Q: What chemical problem does this site pose for an antibody?

A: The target, ribosome-associated translation inhibitor RaiA from an Acidobacteriota bacterium, presents strands that mix nonpolar side chains with charged ones, beside a largely polar helical surface. A binder must cover the greasy parts without burying unpartnered charges. All structures and binding effects here are model predictions, not experimental findings.

Q: These are the sequences, with VH and VL each numbered sequentially from its first residue.

Target: MRLLLTGRQVEITSTLRRLVDARLAKLERRLGDALMSVQVVLSKEKNRFVAEIVTHARQDHILTGVGTAASWSASLTGAVKKVLQQAETVKGKWQQRKRSATSVRNLPPAVQVRAPRTRRRA

Starting antibody: VH: QVQLQESGPGLVKPSETLSLTCAVSGYSISDFSALGWIRQPPGKGLEWIGSIYLLRFTNYNPSLKSRVTISVDTSKNQFSLKLSSVTAADTAVYYCAGREPGRELFDNWGQGTLVTVSS VL: QSVLTQPPSVSAAPGQKVTISCSGSSSNIGSNGVSWYQQLPGTAPKRLIYDNNRRESGIPDRFSGSKSGTSATLGITGLQTGDEADYYCGTYKADARTVFGGGTKLEIK

The two are predicted to dock like this:
Amino acid sequence: MRLLLTGRQVEITSTLRRLVDARLAKLERRLGDALMSVQVVLSKEKNRFVAEIVTHARQDHILTGVGTAASWSASLTGAVKKVLQQAETVKGKWQQRKRSATSVRNLPPAVQVRAPRTRRRA
Amino acid sequence: QVQLQESGPGLVKPSETLSLTCAVSGYSISDFSALGWIRQPPGKGLEWIGSIYLLRFTNYNPSLKSRVTISVDTSKNQFSLKLSSVTAADTAVYYCAGREPGRELFDNWGQGTLVTVSS
Amino acid sequence: QSVLTQPPSVSAAPGQKVTISCSGSSSNIGSNGVSWYQQLPGTAPKRLIYDNNRRESGIPDRFSGSKSGTSATLGITGLQTGDEADYYCGTYKADARTVFGGGTKLEIK
């Protein structure tokens, strides 16, 4: 997984990066090889910690979530939850696409091989 | 004090390309988490056209996707919309918009510009 | 289907209260925060509410928002003639697509 972590008036310490990595682990597990990259923007509003997650997934699907809470841990958990809720609908399309693109070596000759990027629809 | 302002031709011929630019002042477009375009046909509701996230990841309304391009020019603090092969159905007020980090949906809107598609 | 459904219009007298509903599905309102926009005649939309019930800075507390399941509601109390406008709900649909409701025209008698 490629991660870009940005702080907006927030210092990105090694401790905070490790916390981000730990909270993104659920996203990594649930999306698996469909997860291309993740961008995280951290900002702070007075008494609140804001985490925004933008996920780029297979077939150029974009999943986003914002979490706002009294701690980085809770804000990141909230943002991840919103991204995972979006992922549930898109996973059906990946499963559908995966079945359509099953490897020729494992199926009868009439089964279509999955094509990269050419399967994207407008 | 953030301001967004649409510009471009107010009249476009059918089959040609609608091209609009959004100029942003008081805030760097690189600091928005998303930039987008929304349109509103006269007397009708809002229709999202597309967004670009973090100046990189584009996502378009599926009904328009084959005809839409959103691009950015950070050196001019501007972003643009191109909509190809227009018809009368594309006549609308076009809004550019921005989302500051953590704001979920667009919280900064331009004033809108009417684009008429007519022969 | 996938479109957010709002009543086409509501009306009330000054000083009264109205609610505007926004019906969606588990893939949009059920999964994501809802925003509400006011569009005064001839102007761009202005956001009133985000994340279901958070007011934007400068928005009076007579504007309120709530969400239950796959439906969201904008409440306006103490109606004033300046509240006459079109109101739109908005949220994300699956795959980070922005969707808006069809809009509700508020008429002040």

What does VH G102L do?

A: Gly102, in CDR-H3, hydrogen-bonds through its backbone to the target's Glu52. The mutant is far inferior by the score to the starting design, which remains the incumbent. No reliable binding arrangement emerges. The loop probably needs glycine's small size or backbone freedom here.

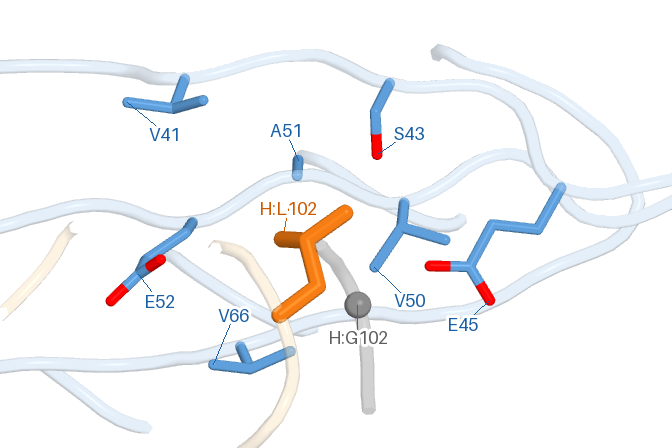
VH G102L near target Val50, Glu52 and Val66, with the old side chain gray, the new one orange and target residues blue. Here and below, any dashes link polar atoms that lie close in one sampled model; the text goes by what most predictions agree on, which may be fewer bonds.

Q: What about VH D31E with VH S33M?

A: In CDR-H1, Asp31 rests against the target's Arg8 and forms a salt bridge with it, while Ser33 hydrogen-bonds to Glu52. The pair is superior by the score and becomes the incumbent. The antibody shifts, Glu31 keeps the salt bridge and adds a backbone hydrogen bond to Arg8, and Met33 lies against Val41 and Glu52. Covering nonpolar surface may help, but neither replacement is isolated.

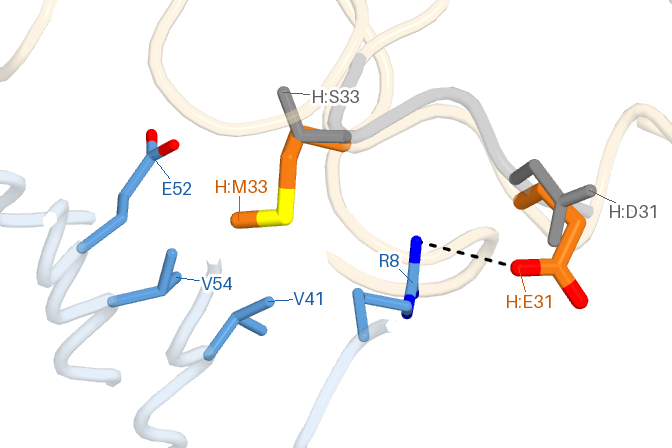
VH D31E and S33M with target Arg8, Val41, Glu52 and Val54.

Q: And reversing a charge with VH E31R?

A: Glu31 engages the target's Arg8 through both charge and backbone. The score is about level, so Glu31 stays. In a shifted arrangement, Arg31 keeps the backbone bond despite bringing like charges together. The salt bridge therefore seems dispensable.

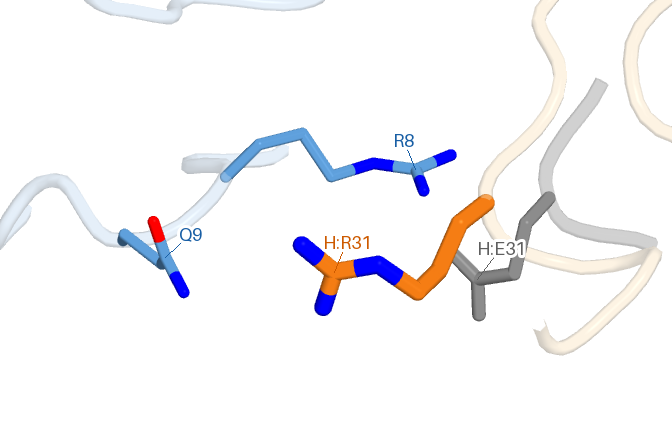
VH E31R with target Arg8 and Gln9.

Q: How does VH L54M with VL R97E fare?

A: Leu54, in CDR-H2, touches the target's Gln39 and Val54, while Arg97, in CDR-L3, has no lasting contact. This mutant roughly ties with the incumbent and is not kept. Met54 covers the same residues and Glu97 also finds no partner, which may explain the tie.

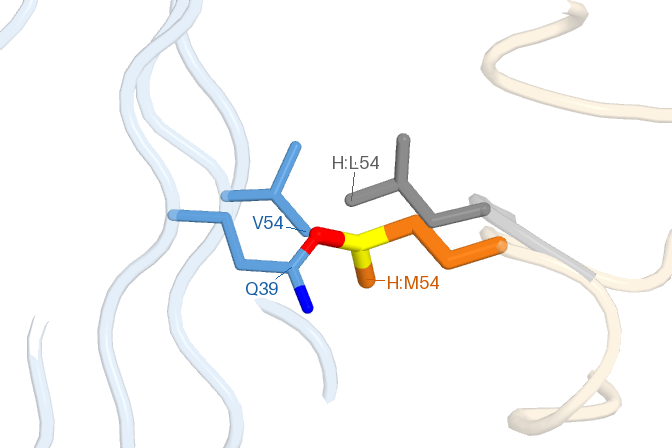
VH L54M with target Gln39 and Val54.

Q: What happens with VH P101V?

A: Pro101, in CDR-H3, sits against the target's Arg8 and Val41. Valine is superior by the score and is carried forward. It retains only the Val41 contact, and VH Leu54 loses touch with Val54. The contacts do not explain the gain, though a branched side chain or freer backbone might fit better.

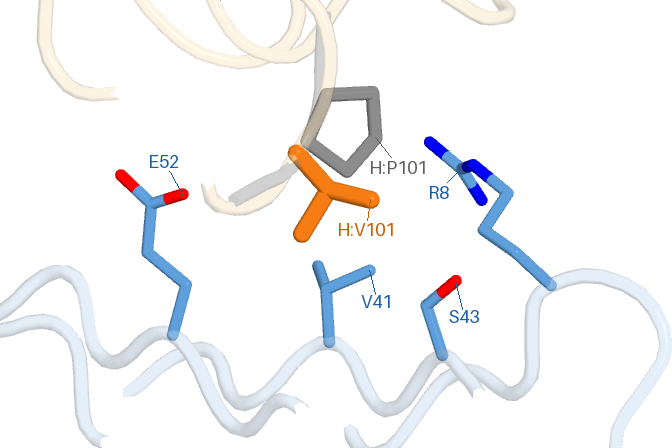
VH P101V with target Arg8, Val41, Ser43 and Glu52.

Q: And VH M33L?

A: Met33 now spans the target's Val41, Glu52 and Val54. By the score, leucine is inferior, so methionine stays. The antibody shifts, and Leu33 reaches Glu52 and Val54 but misses Val41. Methionine's longer, unbranched chain probably follows this surface better.

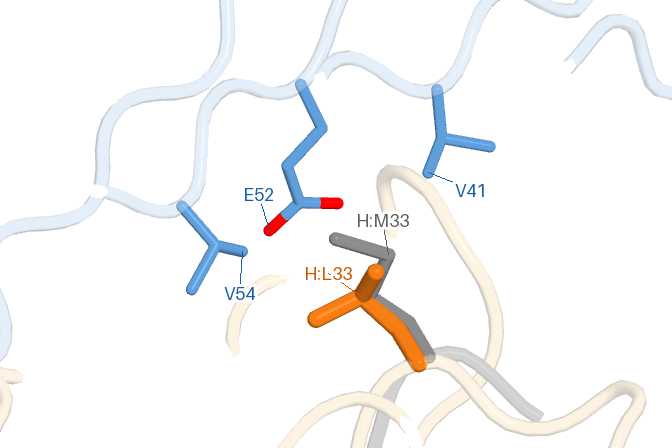
VH M33L with target Val41, Glu52 and Val54.

Q: What comes of VH R103K with VL R54W?

A: Arg103, in CDR-H3, forms a salt bridge with the target's Glu45. Arg54, in CDR-L2, lies against Arg48 despite their like charges. The combination is inferior by the score and is dropped. Trp54 still touches Arg48, but Lys103 has no stable partner, and VL Asp95 loses its hydrogen bond to the Ile62 backbone. These losses may outweigh any relief of repulsion, though the replacements cannot be judged separately.

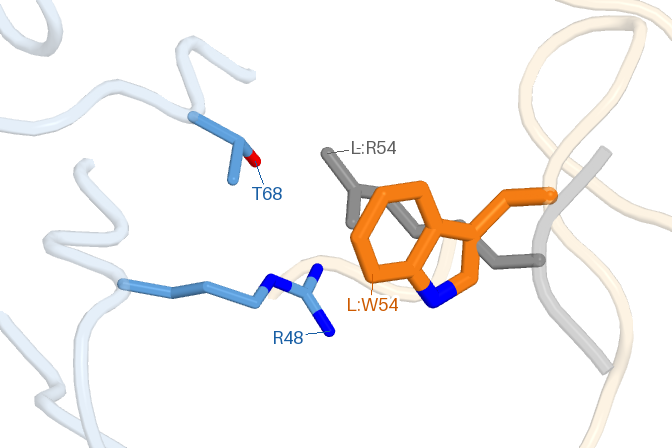
VL R54W with target Arg48 and Thr68.

Q: What about VH F57Y with VL Y50E?

A: Phe57, in CDR-H2, covers the target's Gln39, His56 and Ile62, while framework Tyr50 only grazes Arg48. The score rates this mutant far inferior, and the incumbent stands. Tyr57 hydrogen-bonds to Gln39 but leaves His56 and Ile62, and Glu50 still only brushes Arg48. The hydroxyl may draw the ring off its patch, or the framework replacement may disturb the loops.

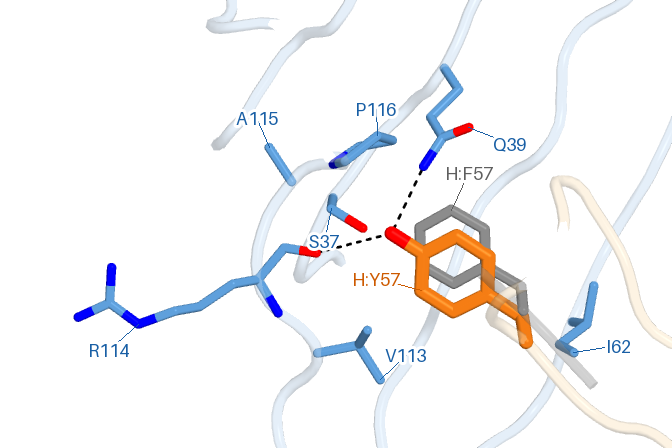
VH F57Y with target Ser37, Gln39 and Ile62.

Q: How about VH E31Y with VL S31H?

A: VH Glu31 pairs with the target's Arg8, and VL Ser31, in CDR-L1, skims Lys82 and Gln85. The score is essentially unchanged, and neither replacement is kept. Tyr31 bonds to Arg8 through its backbone, and His31 leans on Gln85. Again, the backbone of VH position 31 seems to matter more than its side chain.

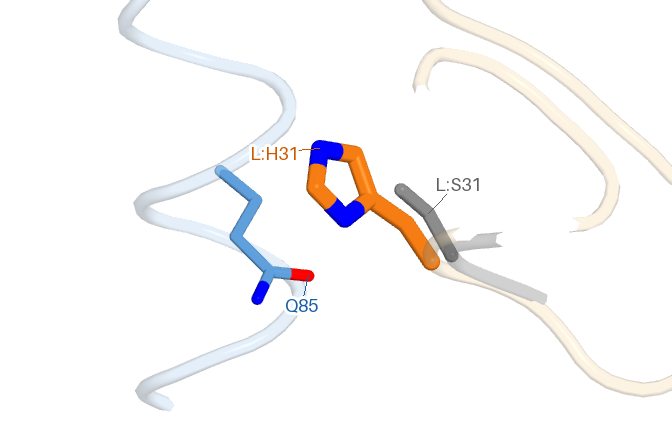
VL S31H with target Gln85.

Q: What does VH L54K do?

A: Leu54 rests on the target's Gln39 in the incumbent. Lysine proves far inferior by the score and is discarded. It touches Gln39 and Val41, while VH Arg56 comes near the target's Arg2 and VL Asp95 loses its bond to Ile62. Since methionine appears tolerated, the likely cost is a positive charge on partly nonpolar surface near Arg8.

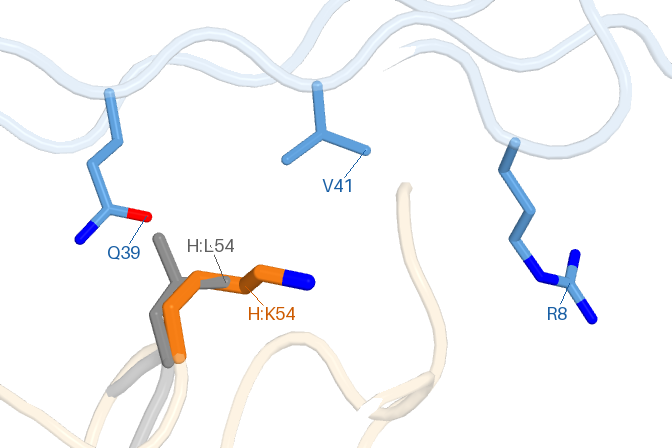
VH L54K with target Arg8, Gln39 and Val41.

Q: And VH F57Y paired with VL N32K?

A: Phe57 contacts the target's Gln39, His56 and Ile62, and Asn32, in CDR-L1, lightly meets Gln86. This pairing is inferior by the score, leaving the incumbent in place. Tyr57 hydrogen-bonds to Ser37 and Gln39 and keeps His56, while Lys32 lies against Gln86. Both Tyr57 mutants lose the ring's contact with Ile62, which suggests a shared cause without proving it.

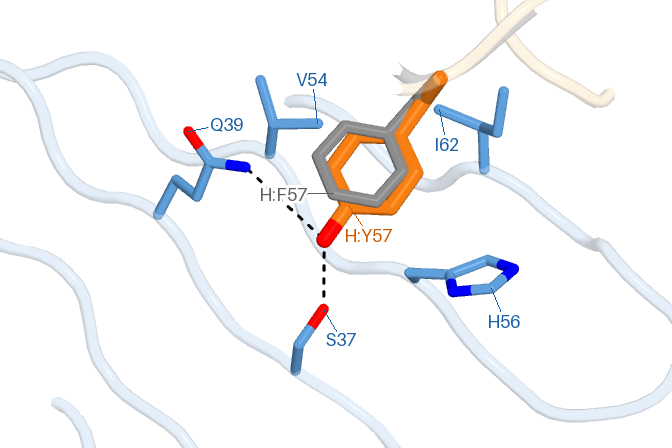
VH F57Y with target Ser37, Gln39, His56 and Ile62.

Q: What about removing a hydroxyl with VH Y53F?

A: Tyr53, in CDR-H2, lies over the target's Val54 and Thr64. The score hardly moves, so tyrosine stays. Phe53 keeps Thr64 but not Val54, suggesting that the hydroxyl contributes little.

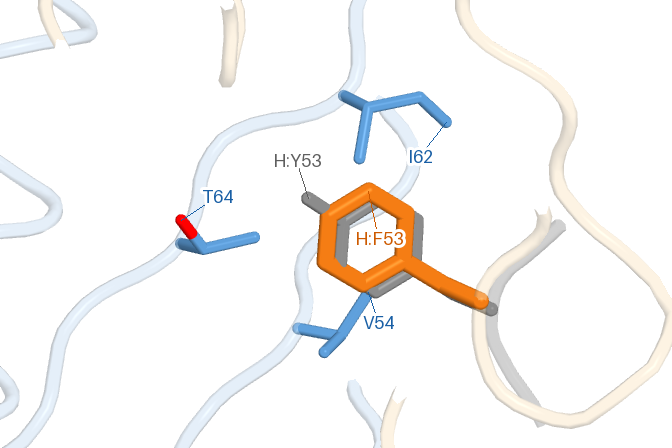
VH Y53F with target Val54, Ile62 and Thr64.

Q: How does VH F57L with VH R103G turn out?

A: Phe57 spans the target's Gln39, His56 and Ile62, and Arg103 pairs with Glu45. The result is far inferior by the score and is set aside. Leu57 keeps His56 and Ile62 but loses Gln39, and Gly103 has no lasting contact. A smaller side chain, a missing salt bridge and a floppier loop could each contribute.

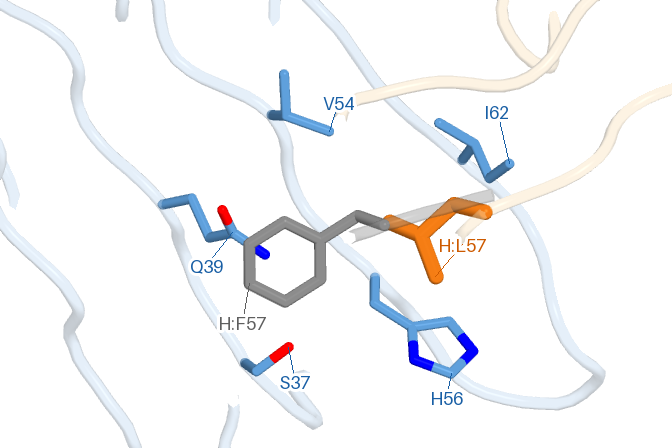
VH F57L with target Gln39, His56 and Ile62.

Q: And VL Y92T?

A: Tyr92, in CDR-L3, makes no consistent contact with the target. By the score the mutant is superior, and it becomes the incumbent. Thr92 just reaches Gln86. Elsewhere, VH Phe57 gains Val54, and VH Asn59 settles against Ile62 and hydrogen-bonds to its backbone, while VH Glu31 loses its salt bridge and VL Asp95 leaves His61. The benefit is probably indirect, with less bulk letting CDR-H2 seat more closely.

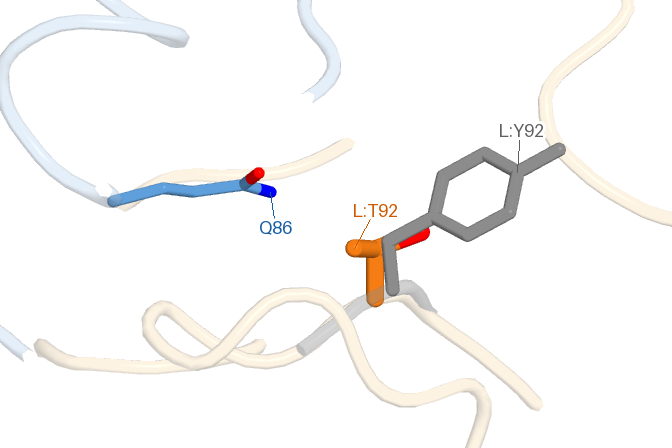
VL Y92T with target Gln86.

Q: What happens with VH M33Y?

A: Met33 touches the target's Val41 and Glu52. Tyrosine is far inferior by the score, so methionine remains. Like leucine, it meets Glu52 and Val54 but misses Val41. The antibody shifts, breaking the bonds from VH Asn59 to Ile62 and VL Ala94 to Thr89. The rigid ring is probably too bulky here.

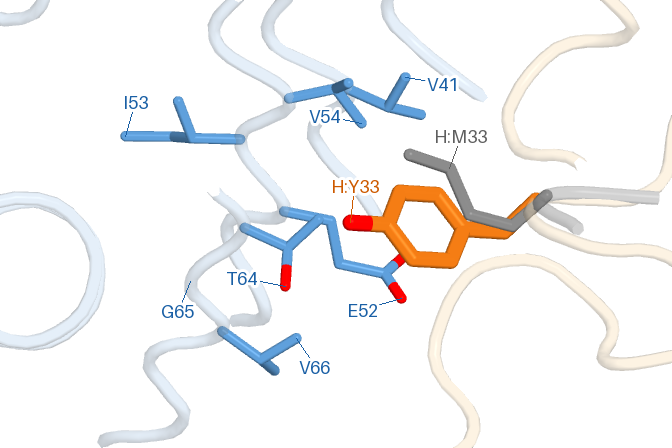
VH M33Y with target Val41, Glu52 and Val54.

Q: Which design is best overall?

A: The one carrying VH D31E, S33M and P101V with VL Y92T. It is far superior to the start by the score, and its predicted interface is confident.

Final antibody: VH: QVQLQESGPGLVKPSETLSLTCAVSGYSISEFMALGWIRQPPGKGLEWIGSIYLLRFTNYNPSLKSRVTISVDTSKNQFSLKLSSVTAADTAVYYCAGREVGRELFDNWGQGTLVTVSS VL: QSVLTQPPSVSAAPGQKVTISCSGSSSNIGSNGVSWYQQLPGTAPKRLIYDNNRRESGIPDRFSGSKSGTSATLGITGLQTGDEADYYCGTTKADARTVFGGGTKLEIK

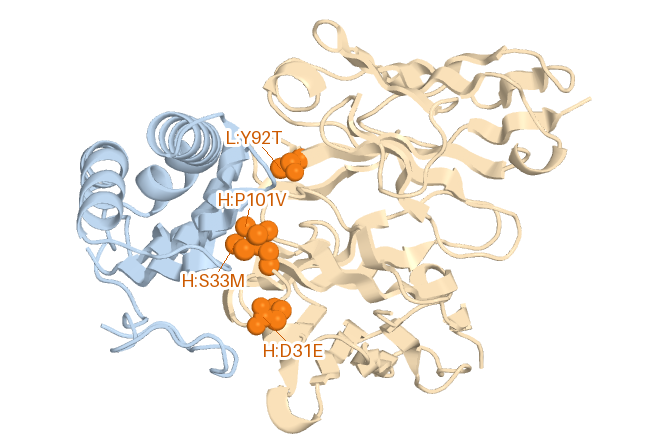
The whole final complex, with the target pale blue, the antibody pale orange and side chains that differ from the start as orange spheres.

Q: What does this target want from a binder?

A: The predictions favor well-fitted nonpolar cover of its strands: flexible VH Met33 and compact Val101 on Val41, an uncharged chain at VH 54 by Gln39, an aromatic ring at VH 53 over Thr64, and probably phenylalanine at VH 57 across His56 and Ile62. The target's Glu52 is partnered by VH Arg99 and the Gly102 backbone, and the Ile62 backbone by VH Asn59. On the VL side, Asp51 pairs with Arg48, the Ser31 and Ala94 backbones bond to Lys82 and Thr89, and threonine is preferred to tyrosine at 92.

VH 31 tolerates varied side chains. The predictions disfavor bulk at VH 102, lysine at VH 54, and leucine or tyrosine at VH 33. Replacing VH Phe57 or Arg103 also looks costly, though that evidence comes only from paired replacements.